A minibinder against glycerol-3-phosphate cytidylyltransferase

The target was bacterial glycerol-3-phosphate cytidylyltransferase.

Target sequence: MKNQTKKVLTVGVFDFFHLGHLNVLESAKGQGDYLIVAVHDDKLNIKGIKFLYTLEERMRIVNSLRFVDEVISYERVDILVENVDFDIFVHGPDQNHQYFKKAFEWCAKNNKQIIELKRTEGISSSKLRDILNNKDI

Starting binder sequence: MDVDAAAARIYRRLRREFRRAGISERELRRALERAARGPGYIELELRAGRRSIVIAFRKDRLTPRALRRAIRRALRLLRALAR

Folding the sequences together gives this model.
Amino acid sequence: MKNQTKKVLTVGVFDFFHLGHLNVLESAKGQGDYLIVAVHDDKLNIKGIKFLYTLEERMRIVNSLRFVDEVISYERVDILVENVDFDIFVHGPDQNHQYFKKAFEWCAKNNKQIIELKRTEGISSSKLRDILNNKDI
Amino acid sequence: MDVDAAAARIYRRLRREFRRAGISERELRRALERAARGPGYIELELRAGRRSIVIAFRKDRLTPRALRRAIRRALRLLRALAR
Repeated sequence: MKNQTKKVLTVGVFDFFHLGHLNVLESAKGQGDYLIVAVHDDKLNIKGIKFLYTLEERMRIVNSLRFVDEVISYERVDILVENVDFDIFVHGPDQNHQYFKKAFEWCAKNNKQIIELKRTEGISSSKLRDILNNKDI
Repeated sequence: MDVDAAAARIYRRLRREFRRAGISERELRRALERAARGPGYIELELRAGRRSIVIAFRKDRLTPRALRRAIRRALRLLRALAR
């Protein structure tokens, strides 16, 4: 009987790290024994979007969580899934652009389990701002 | 820890992968030296040309086998990105 470690892969940008990110990563770990988190490398920031934290800073924050076992950088998720050893691919509902669709197709063809996590409800910047601006505070 | 001995061992065990990625043993040694200076975590950057893959571990979770497997993954990704 082989005693196989079940490896989970999940991906994200993880800029402005908040409770929603924490909940996703904890839930991803709960799917298996070893959690690999891939953090997006914005080296080719084609859209011109400025992130608050550098890749290294975002990776450091993620790597500090007790339920994260390994962190790796990535550029394209469709390339990533073909080249990382995992059993379960965990994603959020908004992770659905063309390269995610290619990654999902590859996972299906290669008998990798795909799990979509529900969006975590919680305080956002907008919601907190509304609370702080409420004159009943 | 003897970084030179570790680099040589890792390189020998993954020689094919390192050669395919275009990374020399000296480059691996320097990457390990940089990673060893981190305060509470291990961050290793493997670079081939303009592309790089960074891997990170908490120091309390790292084993030699886990590190070697993570390096192999990074080398595979570097190779795939080069195509």

All structures were predicted by computation, and all outcomes were calculated from their interfaces rather than measured.

1. The change p.Phe57Met replaced a residue in the binder's second strand that lay against target Glu70 and made a backbone hydrogen bond to target Asn63. The predicted effect on binding was strongly positive, and this mutant became the baseline. Met57 kept the Glu70 contact without the hydrogen bond, while in the binder's third helix Ala70 met target Glu70 and Arg73 settled against target Ile36 and Glu70. Exchanging a rigid ring for a flexible chain may have let the helix sit closer.

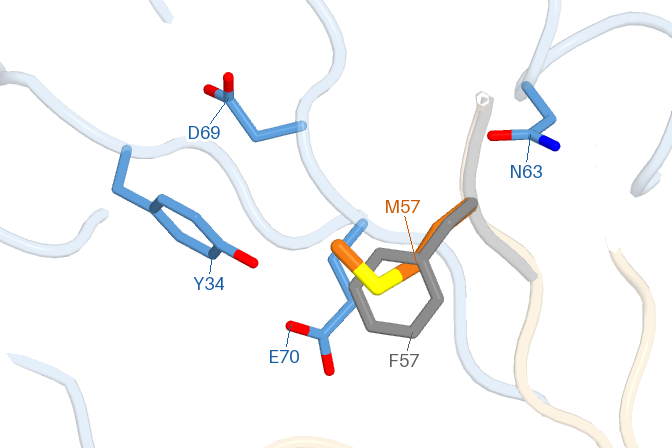
The change p.Phe57Met, with the old side chain in gray, the new one in orange, and target Tyr34, Asn63, Asp69 and Glu70 in blue. In every panel, a dashed line is a polar contact in that particular model; the text follows the consensus of the predictions, so the two can differ.

2. The changes p.Ser52Met and p.Ala70Glu replaced a second-strand serine hydrogen-bonded to target Lys43 and the helical alanine touching target Glu70. Relative to the baseline, this mutant was predicted to bind far worse, and it was dropped. It could not be placed reliably on the target. Repulsion between the new glutamate and target Glu70 was a plausible cause, though neither change was tested alone.

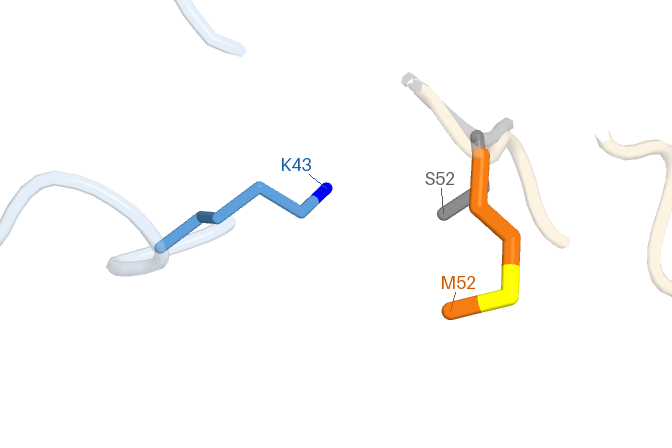
The change p.Ser52Met, laid onto the earlier design's pose, with target Lys43.

3. The changes p.Arg73Glu and p.Leu77Tyr both fell in the third helix. Binder Arg73 had formed salt bridges with target Glu70 and Asp85, and Leu77 had nestled among target Ile72, Ile79, Leu80, Asn83 and Val84. Given this pair, the binder was expected to bind much worse, so the baseline stood. No dependable binding arrangement emerged. The charge reversal probably set acid against acid, and tyrosine may have been too bulky for the largely nonpolar patch.

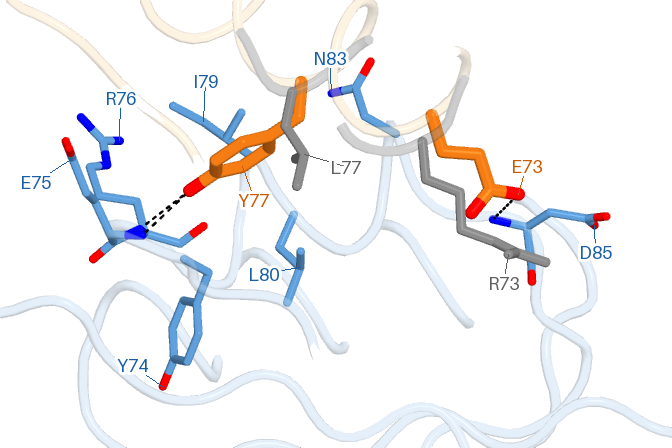
The changes p.Leu77Tyr and p.Arg73Glu, with target Tyr74, Glu75, Arg76, Ile79, Leu80, Asn83 and Asp85.

4. The change p.Ser52Lys replaced the hydrogen-bond partner of target Lys43 with a long, positive side chain. When placed in the baseline, it left predicted binding about where it was, and it was not kept. Binder Lys52 formed a salt bridge with target Asp41 instead, apparently trading one polar contact for another of similar worth.

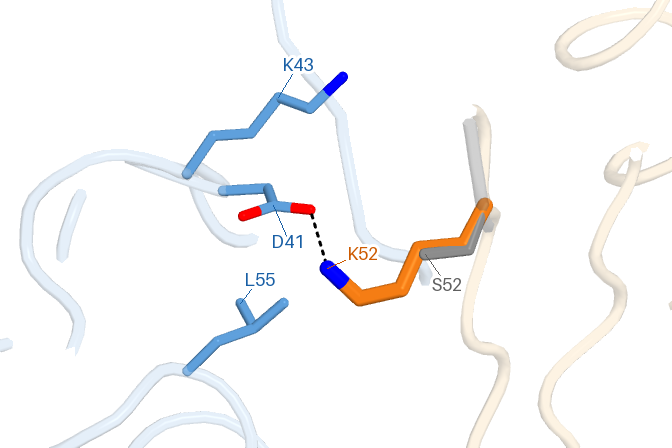
The change p.Ser52Lys, with target Asp41, Lys43 and Leu55.

5. The change p.Tyr41Leu replaced a first-strand residue that both rested against target Arg60 and hydrogen-bonded to it. When it was introduced into the baseline, modelled binding declined, and tyrosine was retained. Leu41 still touched Arg60 but made no hydrogen bond, and new bonds from binder Arg76 to the backbone of target Glu82 and Asn83 did not compensate. A polar aromatic ring probably suited the arginine better than an aliphatic chain did.

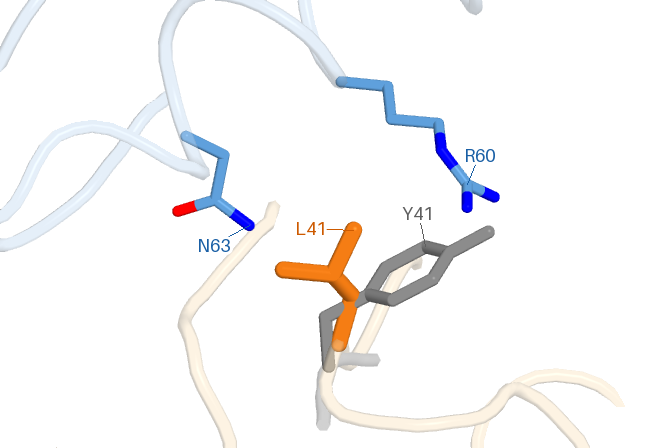
The change p.Tyr41Leu, with target Arg60 and Asn63.

6. The change p.Met57Tyr put a ring where methionine lay against target Glu70. The binder bearing it was predicted to engage the target far less tightly than the baseline did, and it was discarded. Its placement was too uncertain to reveal contacts. Since phenylalanine had also fared much worse than methionine, the site seemed to accommodate aromatic rings poorly.

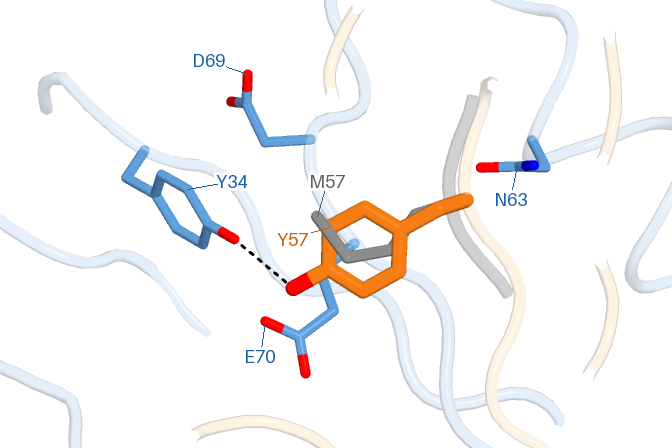
The change p.Met57Tyr, with target Tyr34, Asn63, Asp69 and Glu70.

7. The change p.Ala56Met lengthened a second-strand residue that touched target Asn63 and paired, backbone to backbone, with target Val71. Its computed effect on binding was positive, and it joined the baseline. Met56 preserved both interactions and also reached Glu56, Met59 and Arg60 on a target helix. The added buried surface probably outweighed the hydrogen bonds lost by binder Arg58 and Arg61.

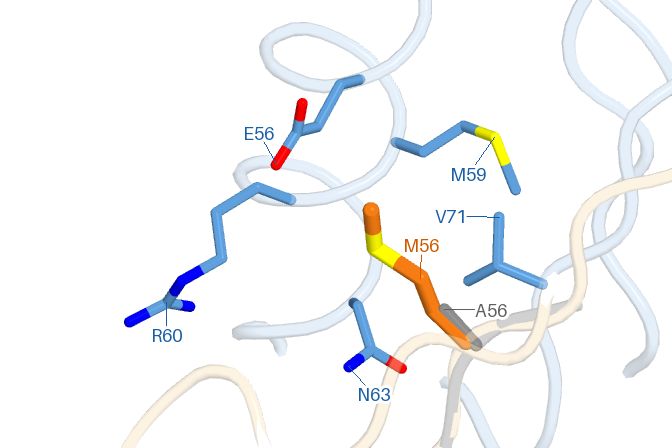
The change p.Ala56Met, with target Glu56, Met59, Arg60, Asn63 and Val71.

8. The changes p.Val54Thr and p.Ala66Leu came together. Binder Val54, in the second strand, had touched target Met59 and paired with the backbone of target Ser73, while Ala66, in the third helix, had only grazed target Tyr34. Relative to the baseline, the mutant was predicted to bind better, and both changes were carried forward. Thr54 kept valine's contacts, Leu66 lay against Tyr34, and binder Arg58 gained a hydrogen bond to the backbone of target Asn63. Leucine's longer reach offered a likely explanation, but its contribution was not isolated.

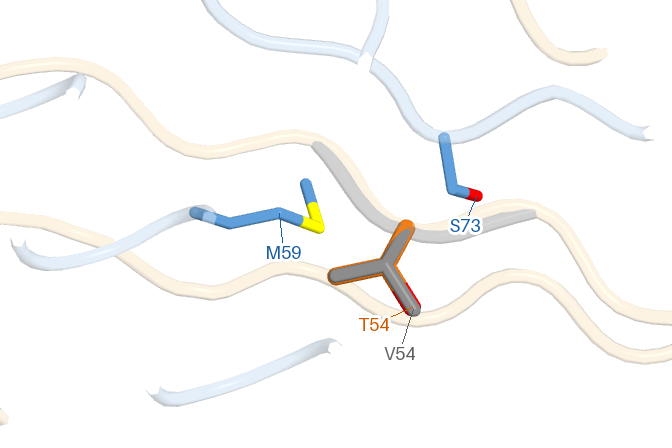
The change p.Val54Thr, with target Met59 and Ser73.

9. The change p.Ala82Met enlarged a residue near the end of the third helix that had no lasting contact with the target. Given this change, the binder was expected to bind much as before, and alanine stayed. Met82 likewise found no partner, which probably explained the result, although binder Arg51 gained a salt bridge with target Glu75.

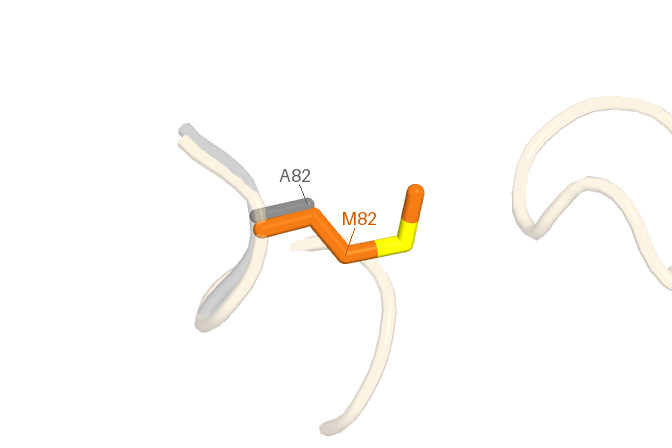
The change p.Ala82Met, with no target residue close enough to be drawn.

10. This mutant combined p.Tyr41Glu, p.Arg61Gln and p.Arg73Glu. Binder Tyr41 had engaged target Arg60, the loop residue Arg61 had brushed target Arg66, and Arg73 had bridged target Glu70 and Asp85. Placed in the baseline, the changes shifted predicted binding very unfavorably, and none was kept. Glu41 formed a salt bridge with Arg60 and Gln61 remained peripheral, but Glu73 lost arginine's salt bridges and sat near the like charge of target Glu70. That reversal, shared with mutant 3, was a plausible but unproven cause.

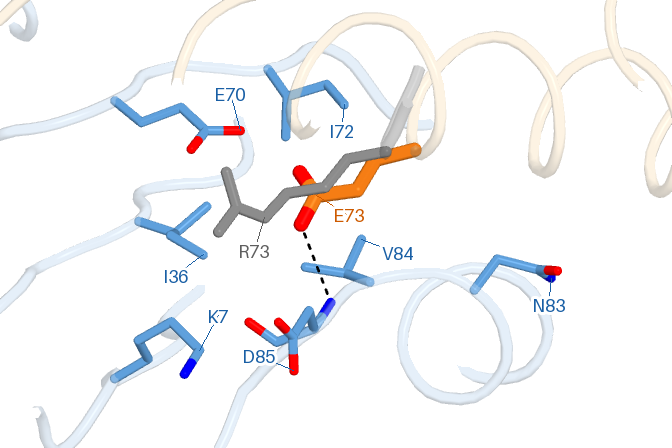
The change p.Arg73Glu, with target Lys7, Ile36, Glu70, Ile72, Asn83, Val84 and Asp85.

11. The change p.Ala70Val added branching where the third helix met target Glu70. When it was introduced into the baseline, computed binding declined sharply, and alanine was retained. Val70 still touched the glutamate, but binder Arg73 moved its packing from target Ile36 and Glu70 to Ile72, and binder Arg58 lost its bond to the backbone of target Asn63. The extra bulk probably disturbed a close fit.

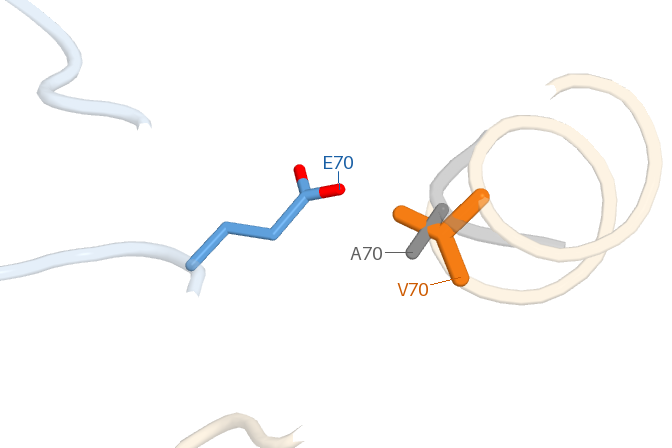
The change p.Ala70Val, with target Glu70.

12. This mutant carried p.Glu43Tyr, p.Ile55Met and p.Leu66Ala. Binder Glu43, in the first strand, had lain against the like-charged target Glu56; Ile55, in the second, had skimmed target Met59, Glu70 and Val71; and Leu66 had rested on target Tyr34. The binder bearing these changes was predicted to engage the target less tightly than the baseline did, and it was set aside. Tyr43 touched Glu56 and Met55 reached target Ile72, but the Tyr34 contact vanished, as did some hydrogen bonds from binder Tyr41 and Arg58. Those losses may have outweighed any relief of repulsion.

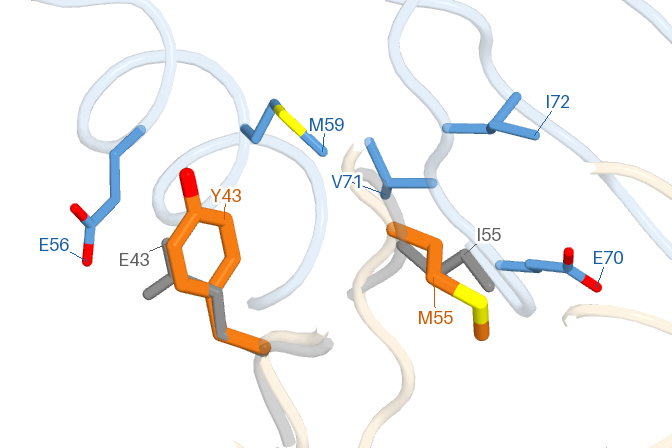
The changes p.Ile55Met and p.Glu43Tyr, with target Glu56, Met59, Glu70, Val71 and Ile72.

13. The changes p.Glu43Ile, p.Ala70Gly and p.Leu81Val replaced residues touching target Glu56, Glu70 and Glu75, respectively. Given this combination, the binder was expected to bind far worse, and the baseline stood. Ile43 kept the Glu56 contact, but Gly70 and Val81 scarcely reached the target, and binder Arg58 lost bonds to the backbone of target Asn63 and Val68. The shorter side chains may have loosened the third helix's hold, though no single change could be blamed.

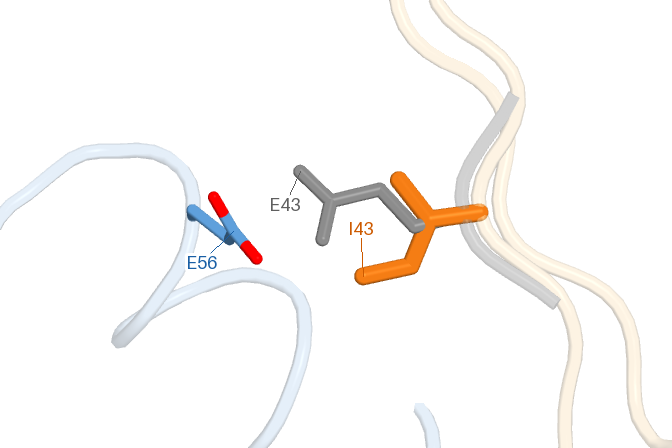
The change p.Glu43Ile, with target Glu56.

14. The changes p.Leu44Val, p.Arg51Tyr and p.Asp60Glu fell in the first strand, the second strand and a loop, at residues without persistent target contacts. Placed in the baseline, they shifted predicted binding favorably, and all were carried forward. Tyr51 only brushed target Glu75, while Val44 and Glu60 stayed out of steady contact. Binder Ile55 gained packing against target Ile72, but Tyr41 lost its hydrogen bond to target Arg60. The contacts did not clearly explain the gain.

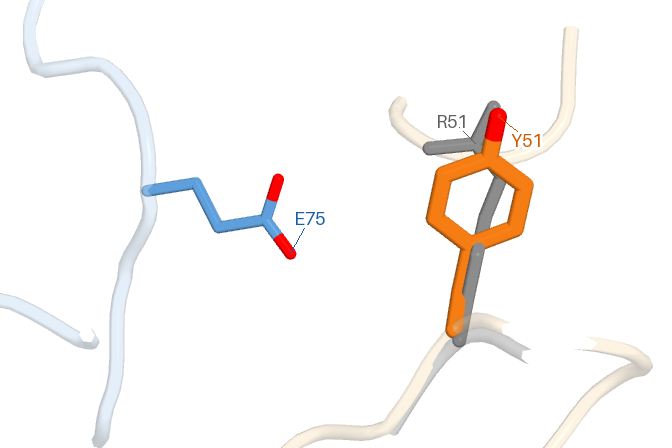
The change p.Arg51Tyr, with target Glu75.

15. The change p.Thr54Ile replaced the strand residue that touched target Met59 and paired with target Ser73. When it was introduced into the baseline, modelled binding held roughly steady, and threonine stayed. Ile54 kept those interactions and reached target Glu56, while binder Leu81 lost contact with target Ile79. Valine, threonine and isoleucine all supported the backbone pairing, suggesting that their shared, strand-favoring beta branch mattered more than polarity.

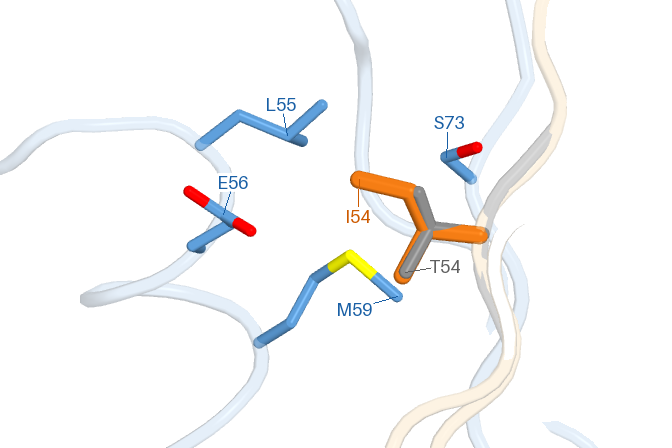
The change p.Thr54Ile, with target Leu55, Glu56, Met59 and Ser73.

16. The change p.Glu43Asp shortened the acidic side chain lying against target Glu56. The binder bearing it was predicted to engage the target about as tightly as the baseline did, and it was not adopted. Asp43 lost the packing but remained near the like charge, suggesting that the packing contributed little.

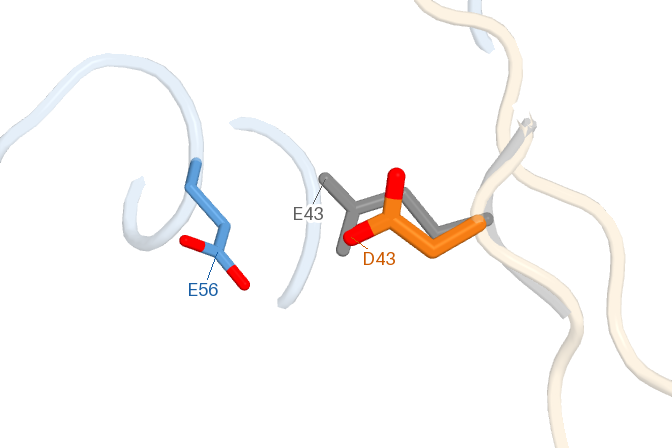
The change p.Glu43Asp, with target Glu56.

The best design was mutant 14, which had a confidently modelled interface and was predicted to bind far better than the starting binder. It carried p.Leu44Val, p.Arg51Tyr, p.Val54Thr, p.Ala56Met, p.Phe57Met, p.Asp60Glu and p.Ala66Leu.

Final binder sequence: MDVDAAAARIYRRLRREFRRAGISERELRRALERAARGPGYIEVELRAGRYSITIMMRKERLTPRLLRRAIRRALRLLRALAR

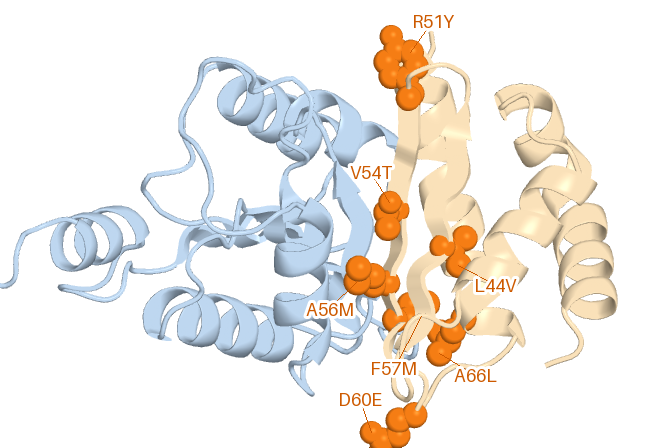
The whole final complex, with the target in pale blue, the binder in pale orange, and side chains that differ from the start as orange spheres.

The predictions favored a binder strand paired through positions 54 and 56 with the backbone of target Ser73 and Val71. That strand did best with a beta-branched residue at 54, methionine at 56 to reach the target helix, and flexible methionine at 57. Binder Arg58, never varied, bonded to the target backbone around Arg66, and tyrosine was preferred to leucine at binder position 41, beside target Arg60.

On the binder's third helix, the predictions favored small alanine at 70. With less certainty, because the changes came in groups, they also favored arginine at 73 for target Glu70 and Asp85, and leucines at 66, 77 and 81 for target Tyr34 and the patch around Ile79. They disfavored aromatic rings at binder position 57 and valine at 70, along with combinations that put glycine or glutamate at 70 or glutamate at 73.